# Tuning an antibody against an NfeD-like domain

The target is an NfeD-like C-terminal domain-containing protein from unclassified Cyanobacteriota.

Target sequence: MMMLLPKTNSLDYAIVDKPIALHQPGRIKYQGTYWKAALADPSCERIEVGESVRVVDRQGITLLVTPVSFESV

Starting antibody Fv, numbered sequentially along each chain: VH: QVQLVQSGAEVKKPGASVKVSCKVSGYTDTPYYVHWVRQAPGKGLEWMGGFVINIDLAIYAQKFQGRVTMTEDTSTDTAYMELSSLRSEDTAVYYCATALPAGIRKALLDPWGQGTLVTVSS VL: QSVVTQPPSVSAAPGQKVTISCSGSSSNIGRYGVSWYQQLPGTAPKLLIYDNNKRPSGIPDRFSGSKSGTSATLGITGLQTGDEADYYCGTRDSSSSSIVFGGGTKLTVL

The two are predicted to dock like this:
Amino acid sequence: MMMLLPKTNSLDYAIVDKPIALHQPGRIKYQGTYWKAALADPSCERIEVGESVRVVDRQGITLLVTPVSFESV
Amino acid sequence: QVQLVQSGAEVKKPGASVKVSCKVSGYTDTPYYVHWVRQAPGKGLEWMGGFVINIDLAIYAQKFQGRVTMTEDTSTDTAYMELSSLRSEDTAVYYCATALPAGIRKALLDPWGQGTLVTVSS
Amino acid sequence: QSVVTQPPSVSAAPGQKVTISCSGSSSNIGRYGVSWYQQLPGTAPKLLIYDNNKRPSGIPDRFSGSKSGTSATLGITGLQTGDEADYYCGTRDSSSSSIVFGGGTKLTVL
């Protein structure tokens, strides 16, 4: 019986639909629609399809995101 | 506790489709994956894809792209996997398993449903 | 042939120790955490180890995991006849954006 981590705020979570890399925006599914997304932190090189991210900012039509780790909750 | 209960065994003819359900209890208001993994008799585990509950996003293994559809009914907390154009090699036990989205980098699938046997025969 | 490989079988007597290997590449084991699953005959897989070496609640400490480079290892000490099962490693593979499993290892206890 595995203990799952406490619930997180689902309004901030998104899932990557097209990879996000440095200098190559990708796409996320966020709050019911698709958004162009770019890395908020240049030290993160790439986020792959199916990985979870947190939306931290917005620049025009592009959302800025960071990876979400299991232990950050 | 999270529990996954799957629909019962099915017998299908080649060319048909099958839709397996996975009712999830114990999750609320939180996105989570329902992954689908199949196992042919005497064979290993094969990931088919994952669906993110409450985000409504499916990610399919390339082998099944075009034949598989993963969906949810949020009113009943039920995930579905539909596989079309069935062949004899699709005979397998089909499992659902959950994971938190943050756990995908750790390949953490827990818990698992009891499995659904789908037999494809002429 | 699986992207990630395991020996097809291992065996040892009760009370002994066995290890099961899981070999991959930089796109999977070298990049992501490894989980291990036990599948007793006729049952669904059960999580034994996640994130290389962590045990979920309820898994005894005679089960252990480790990872080095692109290889992972499940260790089982104090073997019991009830440990006779199939064991699978699982990880994420970036090149296919998939979860991948090893081909499985059948453990026979004498």
């Amino acid at each position: 019986m595995m203990m799952l981590l406490p619930k997180t705020n689902s309004l901030d979570y998104a899932i990557v639909d097209k990879p996000i890399a440095l200098h190559q925006p990708g796409r996320i599914k966020y709050q019911g629609t698709y958004w162009k997304a770019a890395l908020a932190d240049p030290s993160c090189e790439r986020i792959e399809v199916g990985e979870s991210v947190r939306v931290v900012d917005r620049q025009g039509i592009t959302l800025l995101v960071t990876p979400v780790s299991f232990e950050s909750v | 506790q999270v529990q996954l209960v799957q629909s019962g065994a099915e017998v299908k003819k080649p060319g048909a489709s099958v839709k397996v359900s996975c009712k999830v209890s114990g999750y609320t208001d939180t996105p989570y994956y329902v992954h689908w993994v199949r196992q042919a008799p005497g064979k290993g585990l094969e990931w088919m894809g994952g669906f993110v509950i409450n985000i409504d996003l499916a990610i399919y293994a390339q082998k099944f792209q075009g034949r598989v559809t993963m969906t949810e009914d949020t009113s009943t907390d039920t995930a579905y996997m539909e596989l079309s154009s069935l062949r004899s090699e699709d005979t397998a036990v089909y499992y659902c398993a959950t994971a938190l989205p943050a756990g995908i980098r750790k390949a953490l699938l827990d818990p698992w449903g009891q499995g659904t046997l789908v037999t494809v025969s002429s | 042939q699986s992207v990630v490989t395991q020996p097809p079988s291992v065996s040892a007597a009760p009370g002994q120790k066995v290890t099961i290997s899981c070999s991959g590449s930089s796109s999977n084991i070298g990049r992501y955490g490894v989980s291990w699953y036990q599948q007793l005959p006729g049952t669904a897989p059960k999580l034994l180890i996640y994130d290389n070496n962590k045990r979920p609640s309820g898994i005894p400490d005679r089960f252990s995991g480790s990872k080095s480079g692109t290889s992972a290892t499940l260790g089982i000490t104090g073997l019991q006849t009830g440990d006779e099962a199939d064991y699978y490693c699982g990880t994420r593979d970036s090149s296919s954006s998939s979860i991948v499993f090893g081909g499985g290892t059948k453990l026979t206890v004498l």

Every structure and effect on binding here is a computational prediction, not a measurement.

## Trial 1: heavy chain unchanged, light-chain Arg31 to Trp

The starting design, our first baseline, has no reliable pose, so no contacts can be assigned to Arg31 in CDR-L1. Does Trp here hurt predicted binding?

Result: Yes, predicted binding suffers. Trading a positive charge for a large aromatic ring leaves the pose unresolved.

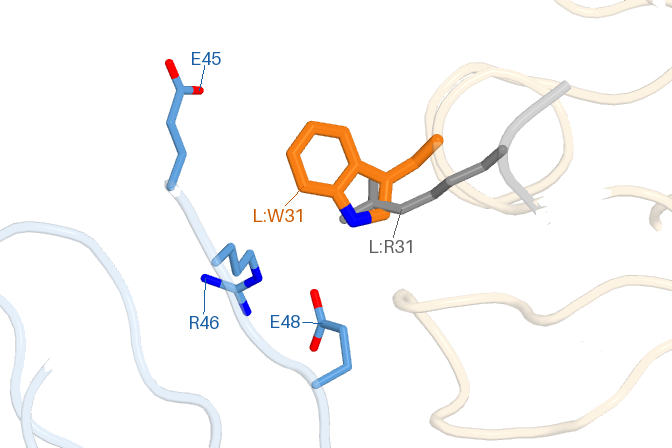
Light-chain Arg31 (gray) to Trp (orange), with target Glu45, Arg46 and Glu48 (blue). These views use one predicted model apiece and draw its polar contacts as dashes; the discussion ignores those that don't recur across predictions.

## Trial 2: heavy-chain Pro101 to Gly

Pro101 sits in CDR-H3, its partners unknown. Does Gly tend to improve or spoil modelled binding?

Result: It tends to spoil modelled binding, and placement remains uncertain. Glycine may loosen a loop that proline stiffens.

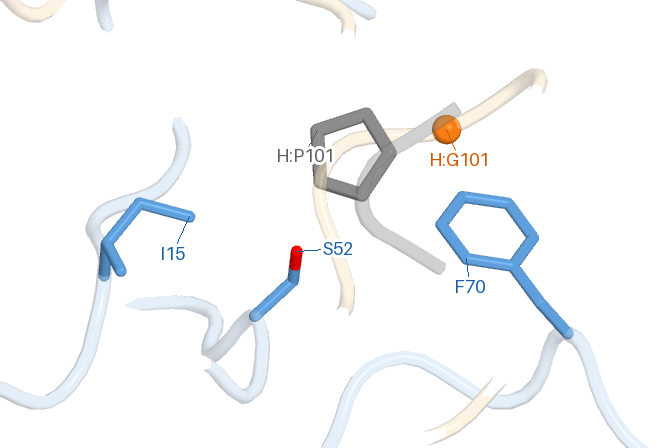
Heavy-chain Pro101 to Gly, with target Ile15, Ser52 and Phe70.

## Trial 3: heavy-chain Ile55 to Ala

Ile55, in CDR-H2, also lacks dependable contacts. Would Ala make a stronger or weaker predicted binder?

Result: Weaker, by prediction. Alanine offers less hydrophobic surface, but with no settled pose, a specific loss cannot be identified.

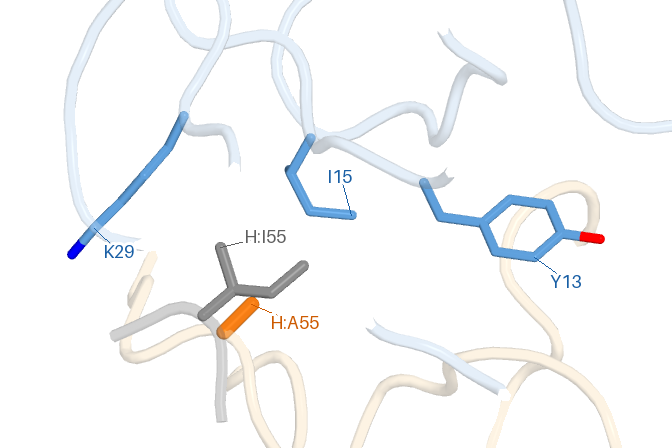
Heavy-chain Ile55 to Ala, with target Tyr13, Ile15 and Lys29.

## Trial 4: light-chain Arg92 to Leu

Arg92 lies in CDR-L3, with no established partner. Does computed binding rise with Leu?

Result: No, computed binding falls. The substitution removes a charge and hydrogen-bond donors, though the model is too uncertain to show whether that is why.

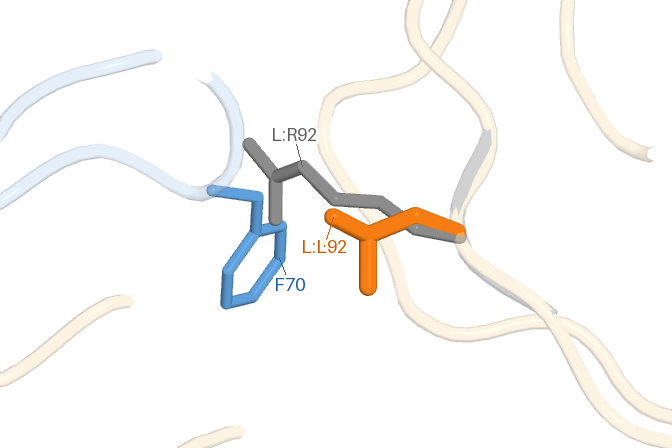
Light-chain Arg92 to Leu near target Phe70, with the old binder laid onto the new pose.

## Trial 5: heavy-chain Asp56 to Glu

What Asp56 in CDR-H2 touches is unclear. Is predicted binding gained or reduced with Glu?

Result: Predicted binding is reduced. The charge stays and the side chain lengthens, but no trustworthy pose emerges to explain the drop.

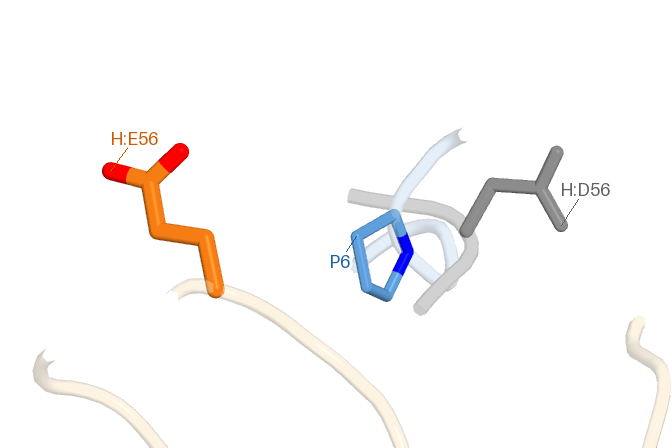
Heavy-chain Asp56 to Glu near target Pro6, with the old binder laid onto the new pose.

## Trial 6: heavy-chain Ile55 to Leu and light-chain Ser94 to Lys

Neither Ile55 in CDR-H2 nor Ser94 in CDR-L3 has assignable contacts. Does changing them to Leu and Lys hurt modelled binding?

Result: Yes, modelled binding worsens, again without a clear pose. The altered branching and the added charge arrive together, so neither can be singled out.

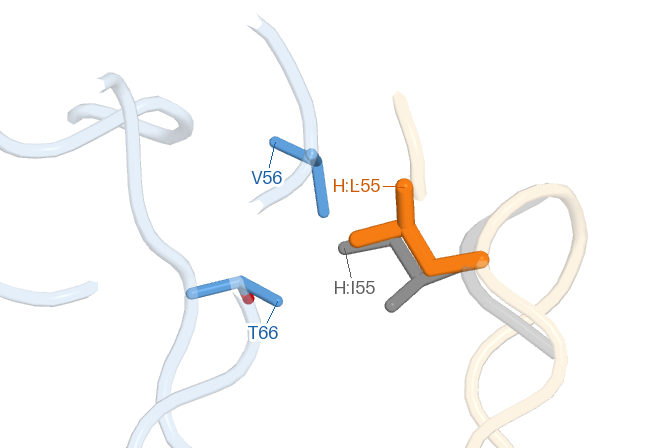
Heavy-chain Ile55 to Leu near target Val56 and Thr66, with the old binder laid onto the new pose.

## Trial 7: heavy-chain Asp56 to Gln

Back in CDR-H2, Asp56 has no known partner. Would neutral Gln improve or spoil predicted binding?

Result: It spoils predicted binding, and docking stays ambiguous. Glu and Gln both fare worse, hinting that aspartate's shortness matters, perhaps for loop shape.

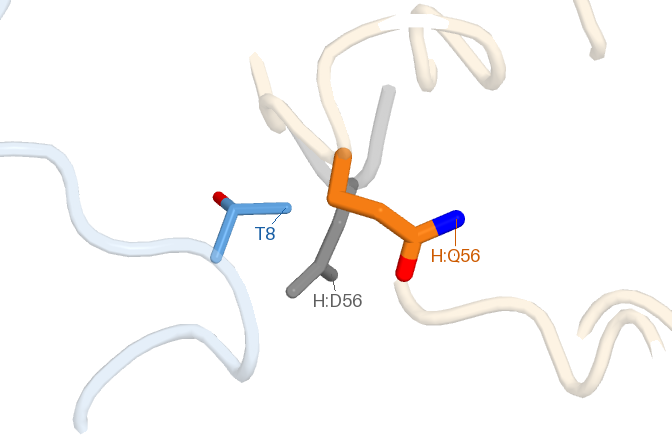
Heavy-chain Asp56 to Gln near target Thr8, with the old binder laid onto the new pose.

## Trial 8: heavy-chain Leu57 to Phe

Leu57 is another CDR-H2 residue without defined contacts. Would you expect a stronger or weaker binder with Phe?

Result: Stronger, the prediction says, and this becomes the baseline. A credible pose appears, with Phe57 against target Ile15, Asp17 and Lys29. Its broad ring probably covers these strand residues, including the hydrocarbon stem of the lysine, better than leucine can.

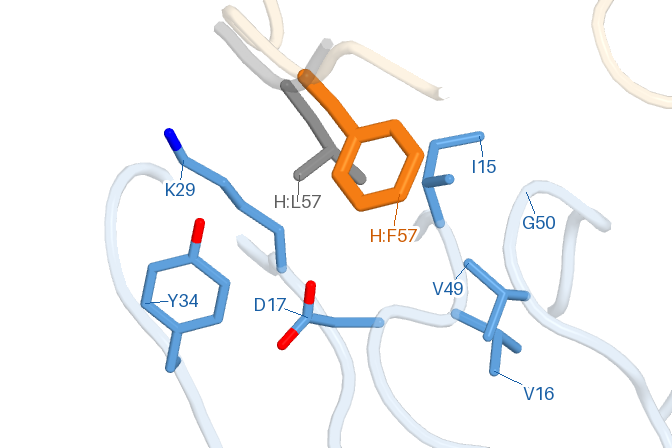
Heavy-chain Leu57 to Phe, with target Ile15, Val16, Asp17 and Lys29.

## Trial 9: heavy-chain Phe57 to Leu and light-chain Arg55 to Ser

Phe57 rests on target Ile15, Asp17 and Lys29, while Arg55 in CDR-L2 makes no consistent target contact. Does computed binding rise with Leu and Ser in their places?

Result: No, computed binding falls sharply and the pose becomes unreliable. The previous trial already favors Phe over Leu, so losing the ring likely contributes. Ser55's own effect is unknown.

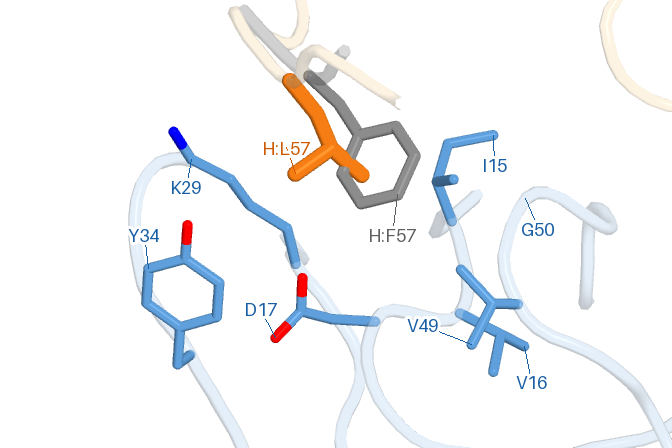
Heavy-chain Phe57 to Leu, with target Ile15, Val16, Asp17 and Lys29.

## Trial 10: light-chain Tyr50 to Asp

Tyr50, a framework residue, lies against target Phe70 and Ser72. Is predicted binding gained or reduced with Asp?

Result: Predicted binding is greatly reduced, and the model can no longer place the antibody with confidence. A small, charged side chain is probably a poor substitute for an aromatic ring beside the target's hydrophobic Phe70.

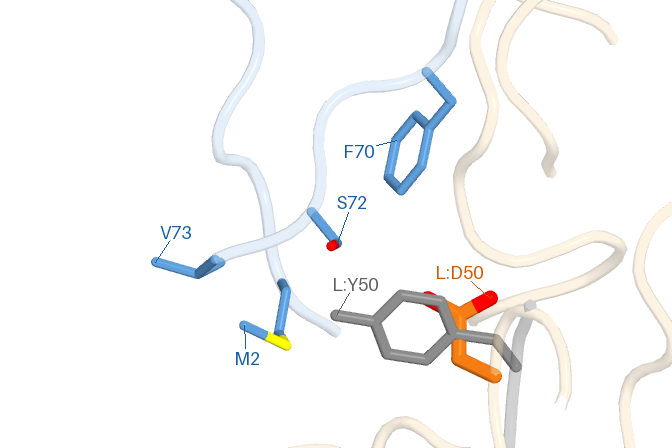
Light-chain Tyr50 to Asp near target Phe70 and Ser72, with the variant laid onto the earlier design's pose.

## Trial 11: heavy-chain Val52 to Tyr

Val52 in CDR-H2 touches target Ile15. Does Tyr hurt modelled binding?

Result: Yes, modelled binding declines and the pose loses definition. Heavy-chain Phe57 already leans on the same isoleucine, so a second ring may crowd the site.

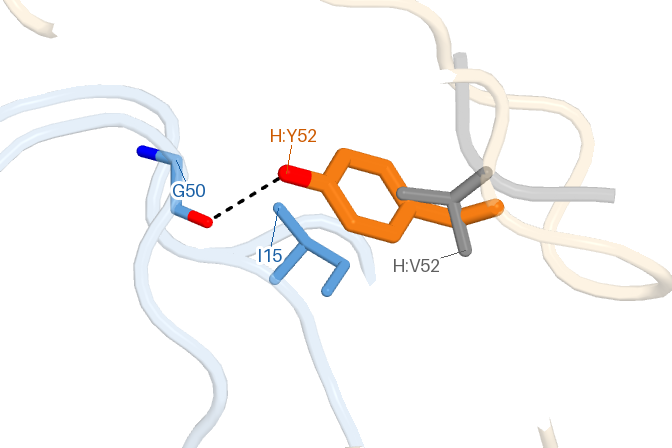
Heavy-chain Val52 to Tyr, with target Ile15 and Gly50.

## Trial 12: heavy-chain Pro31 to Phe

Pro31 in CDR-H1 sits against target Tyr13. Does Phe tend to improve or spoil predicted binding?

Result: It tends to improve predicted binding, and joins Phe57 in the baseline. Phe31 keeps the Tyr13 contact and reaches target Ser10, plausibly because a ring offers more packing surface.

Elsewhere, heavy-chain Ile55 meets target Tyr13 and light-chain Lys54 forms a salt bridge with target Glu71, while heavy-chain Lys106 and Leu108 stop packing against target Phe70.

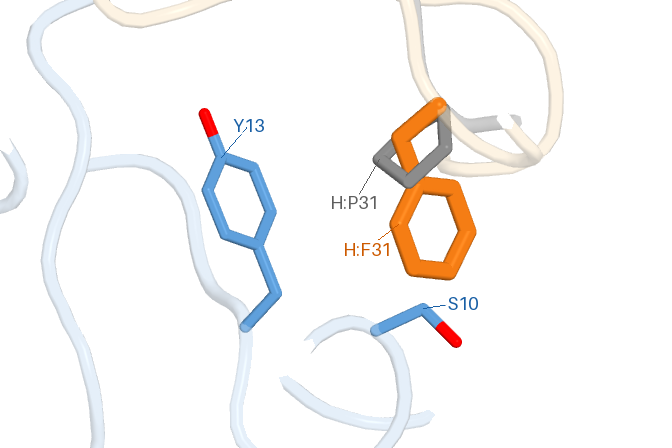
Heavy-chain Pro31 to Phe, with target Ser10 and Tyr13.

## Trial 13: heavy-chain Gly103 to Phe and Lys106 to Met

In CDR-H3, Gly103 has no lasting target contact, and Lys106 only grazes target Phe70 and Glu71. Would Phe103 with Met106 make a stronger or weaker predicted binder?

Result: A stronger predicted binder, so both enter the baseline. Each new side chain settles against target Phe70, suggesting that this ring welcomes nonpolar neighbors, although their contributions cannot be separated.

Light-chain Tyr50 also picks up target Met3. The gain comes despite losing the recent Ile55 and Lys54 contacts, along with heavy-chain Leu100's packing against target Phe70.

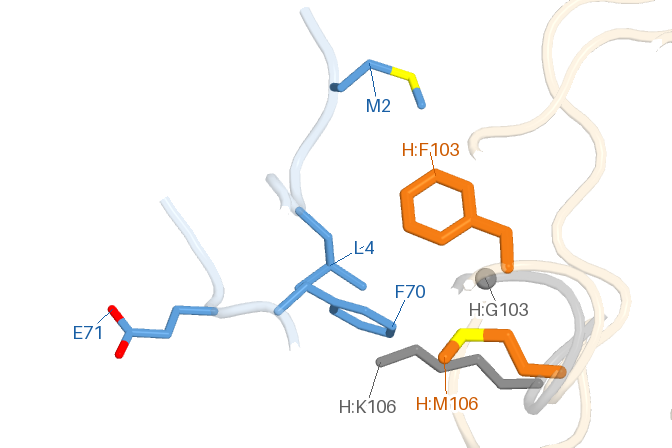
Heavy-chain Gly103 to Phe and Lys106 to Met, with target Met2, Leu4, Phe70 and Glu71.

## Trial 14: heavy-chain Pro101 to Gly

In the current baseline, Pro101 in CDR-H3 presses against target Tyr13. Does computed binding rise with Gly in this setting?

Result: No, computed binding falls. The pose shifts and Gly101 merely brushes target Leu5. Heavy-chain Ile55 regains target Tyr13, but light-chain Arg31 loses its salt bridge to target Glu45. Glycine has now fared worse in both backgrounds, consistent with proline bracing the loop as well as supplying packing surface.

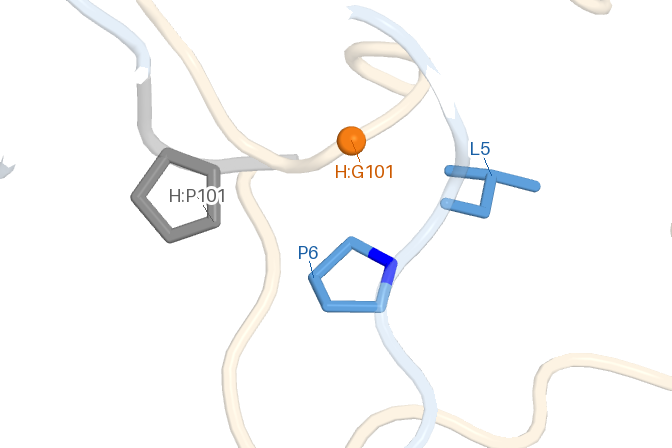
Heavy-chain Pro101 to Gly near target Leu5 and Pro6, with the old binder laid onto the new pose.

## Trial 15: heavy-chain Ala102 to Val

Ala102 in CDR-H3 contacts target Phe70. Is predicted binding gained or reduced with Val?

Result: Neither; predicted binding is about the same, and the baseline keeps Ala. Val102 retains target Phe70 and adds Pro6 and Ser69, while heavy-chain Phe103 reaches target Leu5. Light-chain Arg31 loses its salt bridge to target Glu45, which may offset the extra packing.

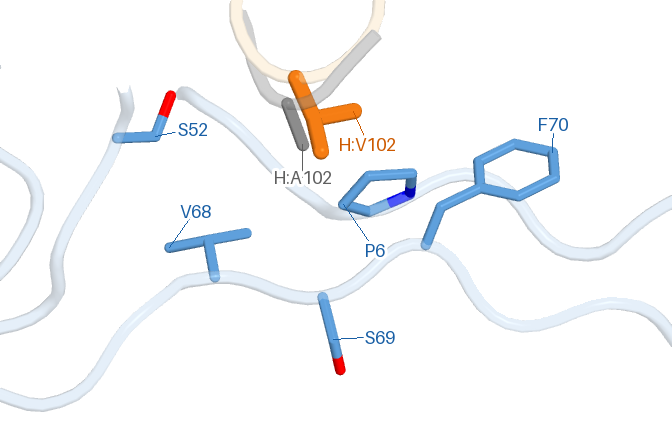
Heavy-chain Ala102 to Val, with target Pro6, Ser69 and Phe70.

## The best design

The design from trial 13 is best overall, carrying heavy-chain Pro31 to Phe, Leu57 to Phe, Gly103 to Phe and Lys106 to Met. Its predicted binding is far better than the starting design's, though the modelled interface is only moderately certain.

Final sequence: VH: QVQLVQSGAEVKKPGASVKVSCKVSGYTDTFYYVHWVRQAPGKGLEWMGGFVINIDFAIYAQKFQGRVTMTEDTSTDTAYMELSSLRSEDTAVYYCATALPAFIRMALLDPWGQGTLVTVSS VL: QSVVTQPPSVSAAPGQKVTISCSGSSSNIGRYGVSWYQQLPGTAPKLLIYDNNKRPSGIPDRFSGSKSGTSATLGITGLQTGDEADYYCGTRDSSSSSIVFGGGTKLTVL

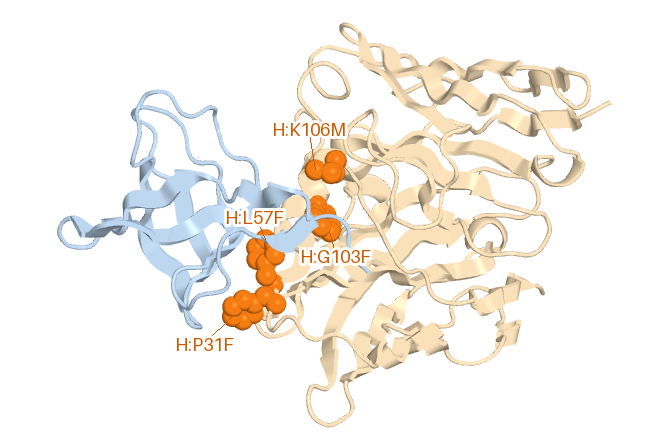
The final complex, with the target pale blue, the binder pale orange and side chains that differ from the start as orange spheres.

## What this target wants

The predictions favor hydrophobic packing in two areas. On the target strand bearing Tyr13 and Ile15, heavy-chain Phe31 and Pro101 meet the tyrosine, while Val52, Ile55 and Phe57 gather around the isoleucine. Rings suit heavy-chain positions 31 and 57, but compact valine is preferred to tyrosine at 52. Around target Phe70, the models favor nonpolar heavy-chain residues: Ala or Val at 102, and Phe103 paired with Met106.

The target's acidic residues take positive partners. Light-chain Arg31 forms salt bridges with target Glu45 and Glu48, while light-chain Arg92 and heavy-chain Arg105 pair with target Glu51. These final contacts may explain why replacing either light-chain arginine fared worse early on.

The predictions argue against removing those light-chain charges, putting Asp in place of light-chain Tyr50, or, in the heavy chain, trimming Ile55 to Ala, lengthening Asp56 or loosening Pro101 to Gly.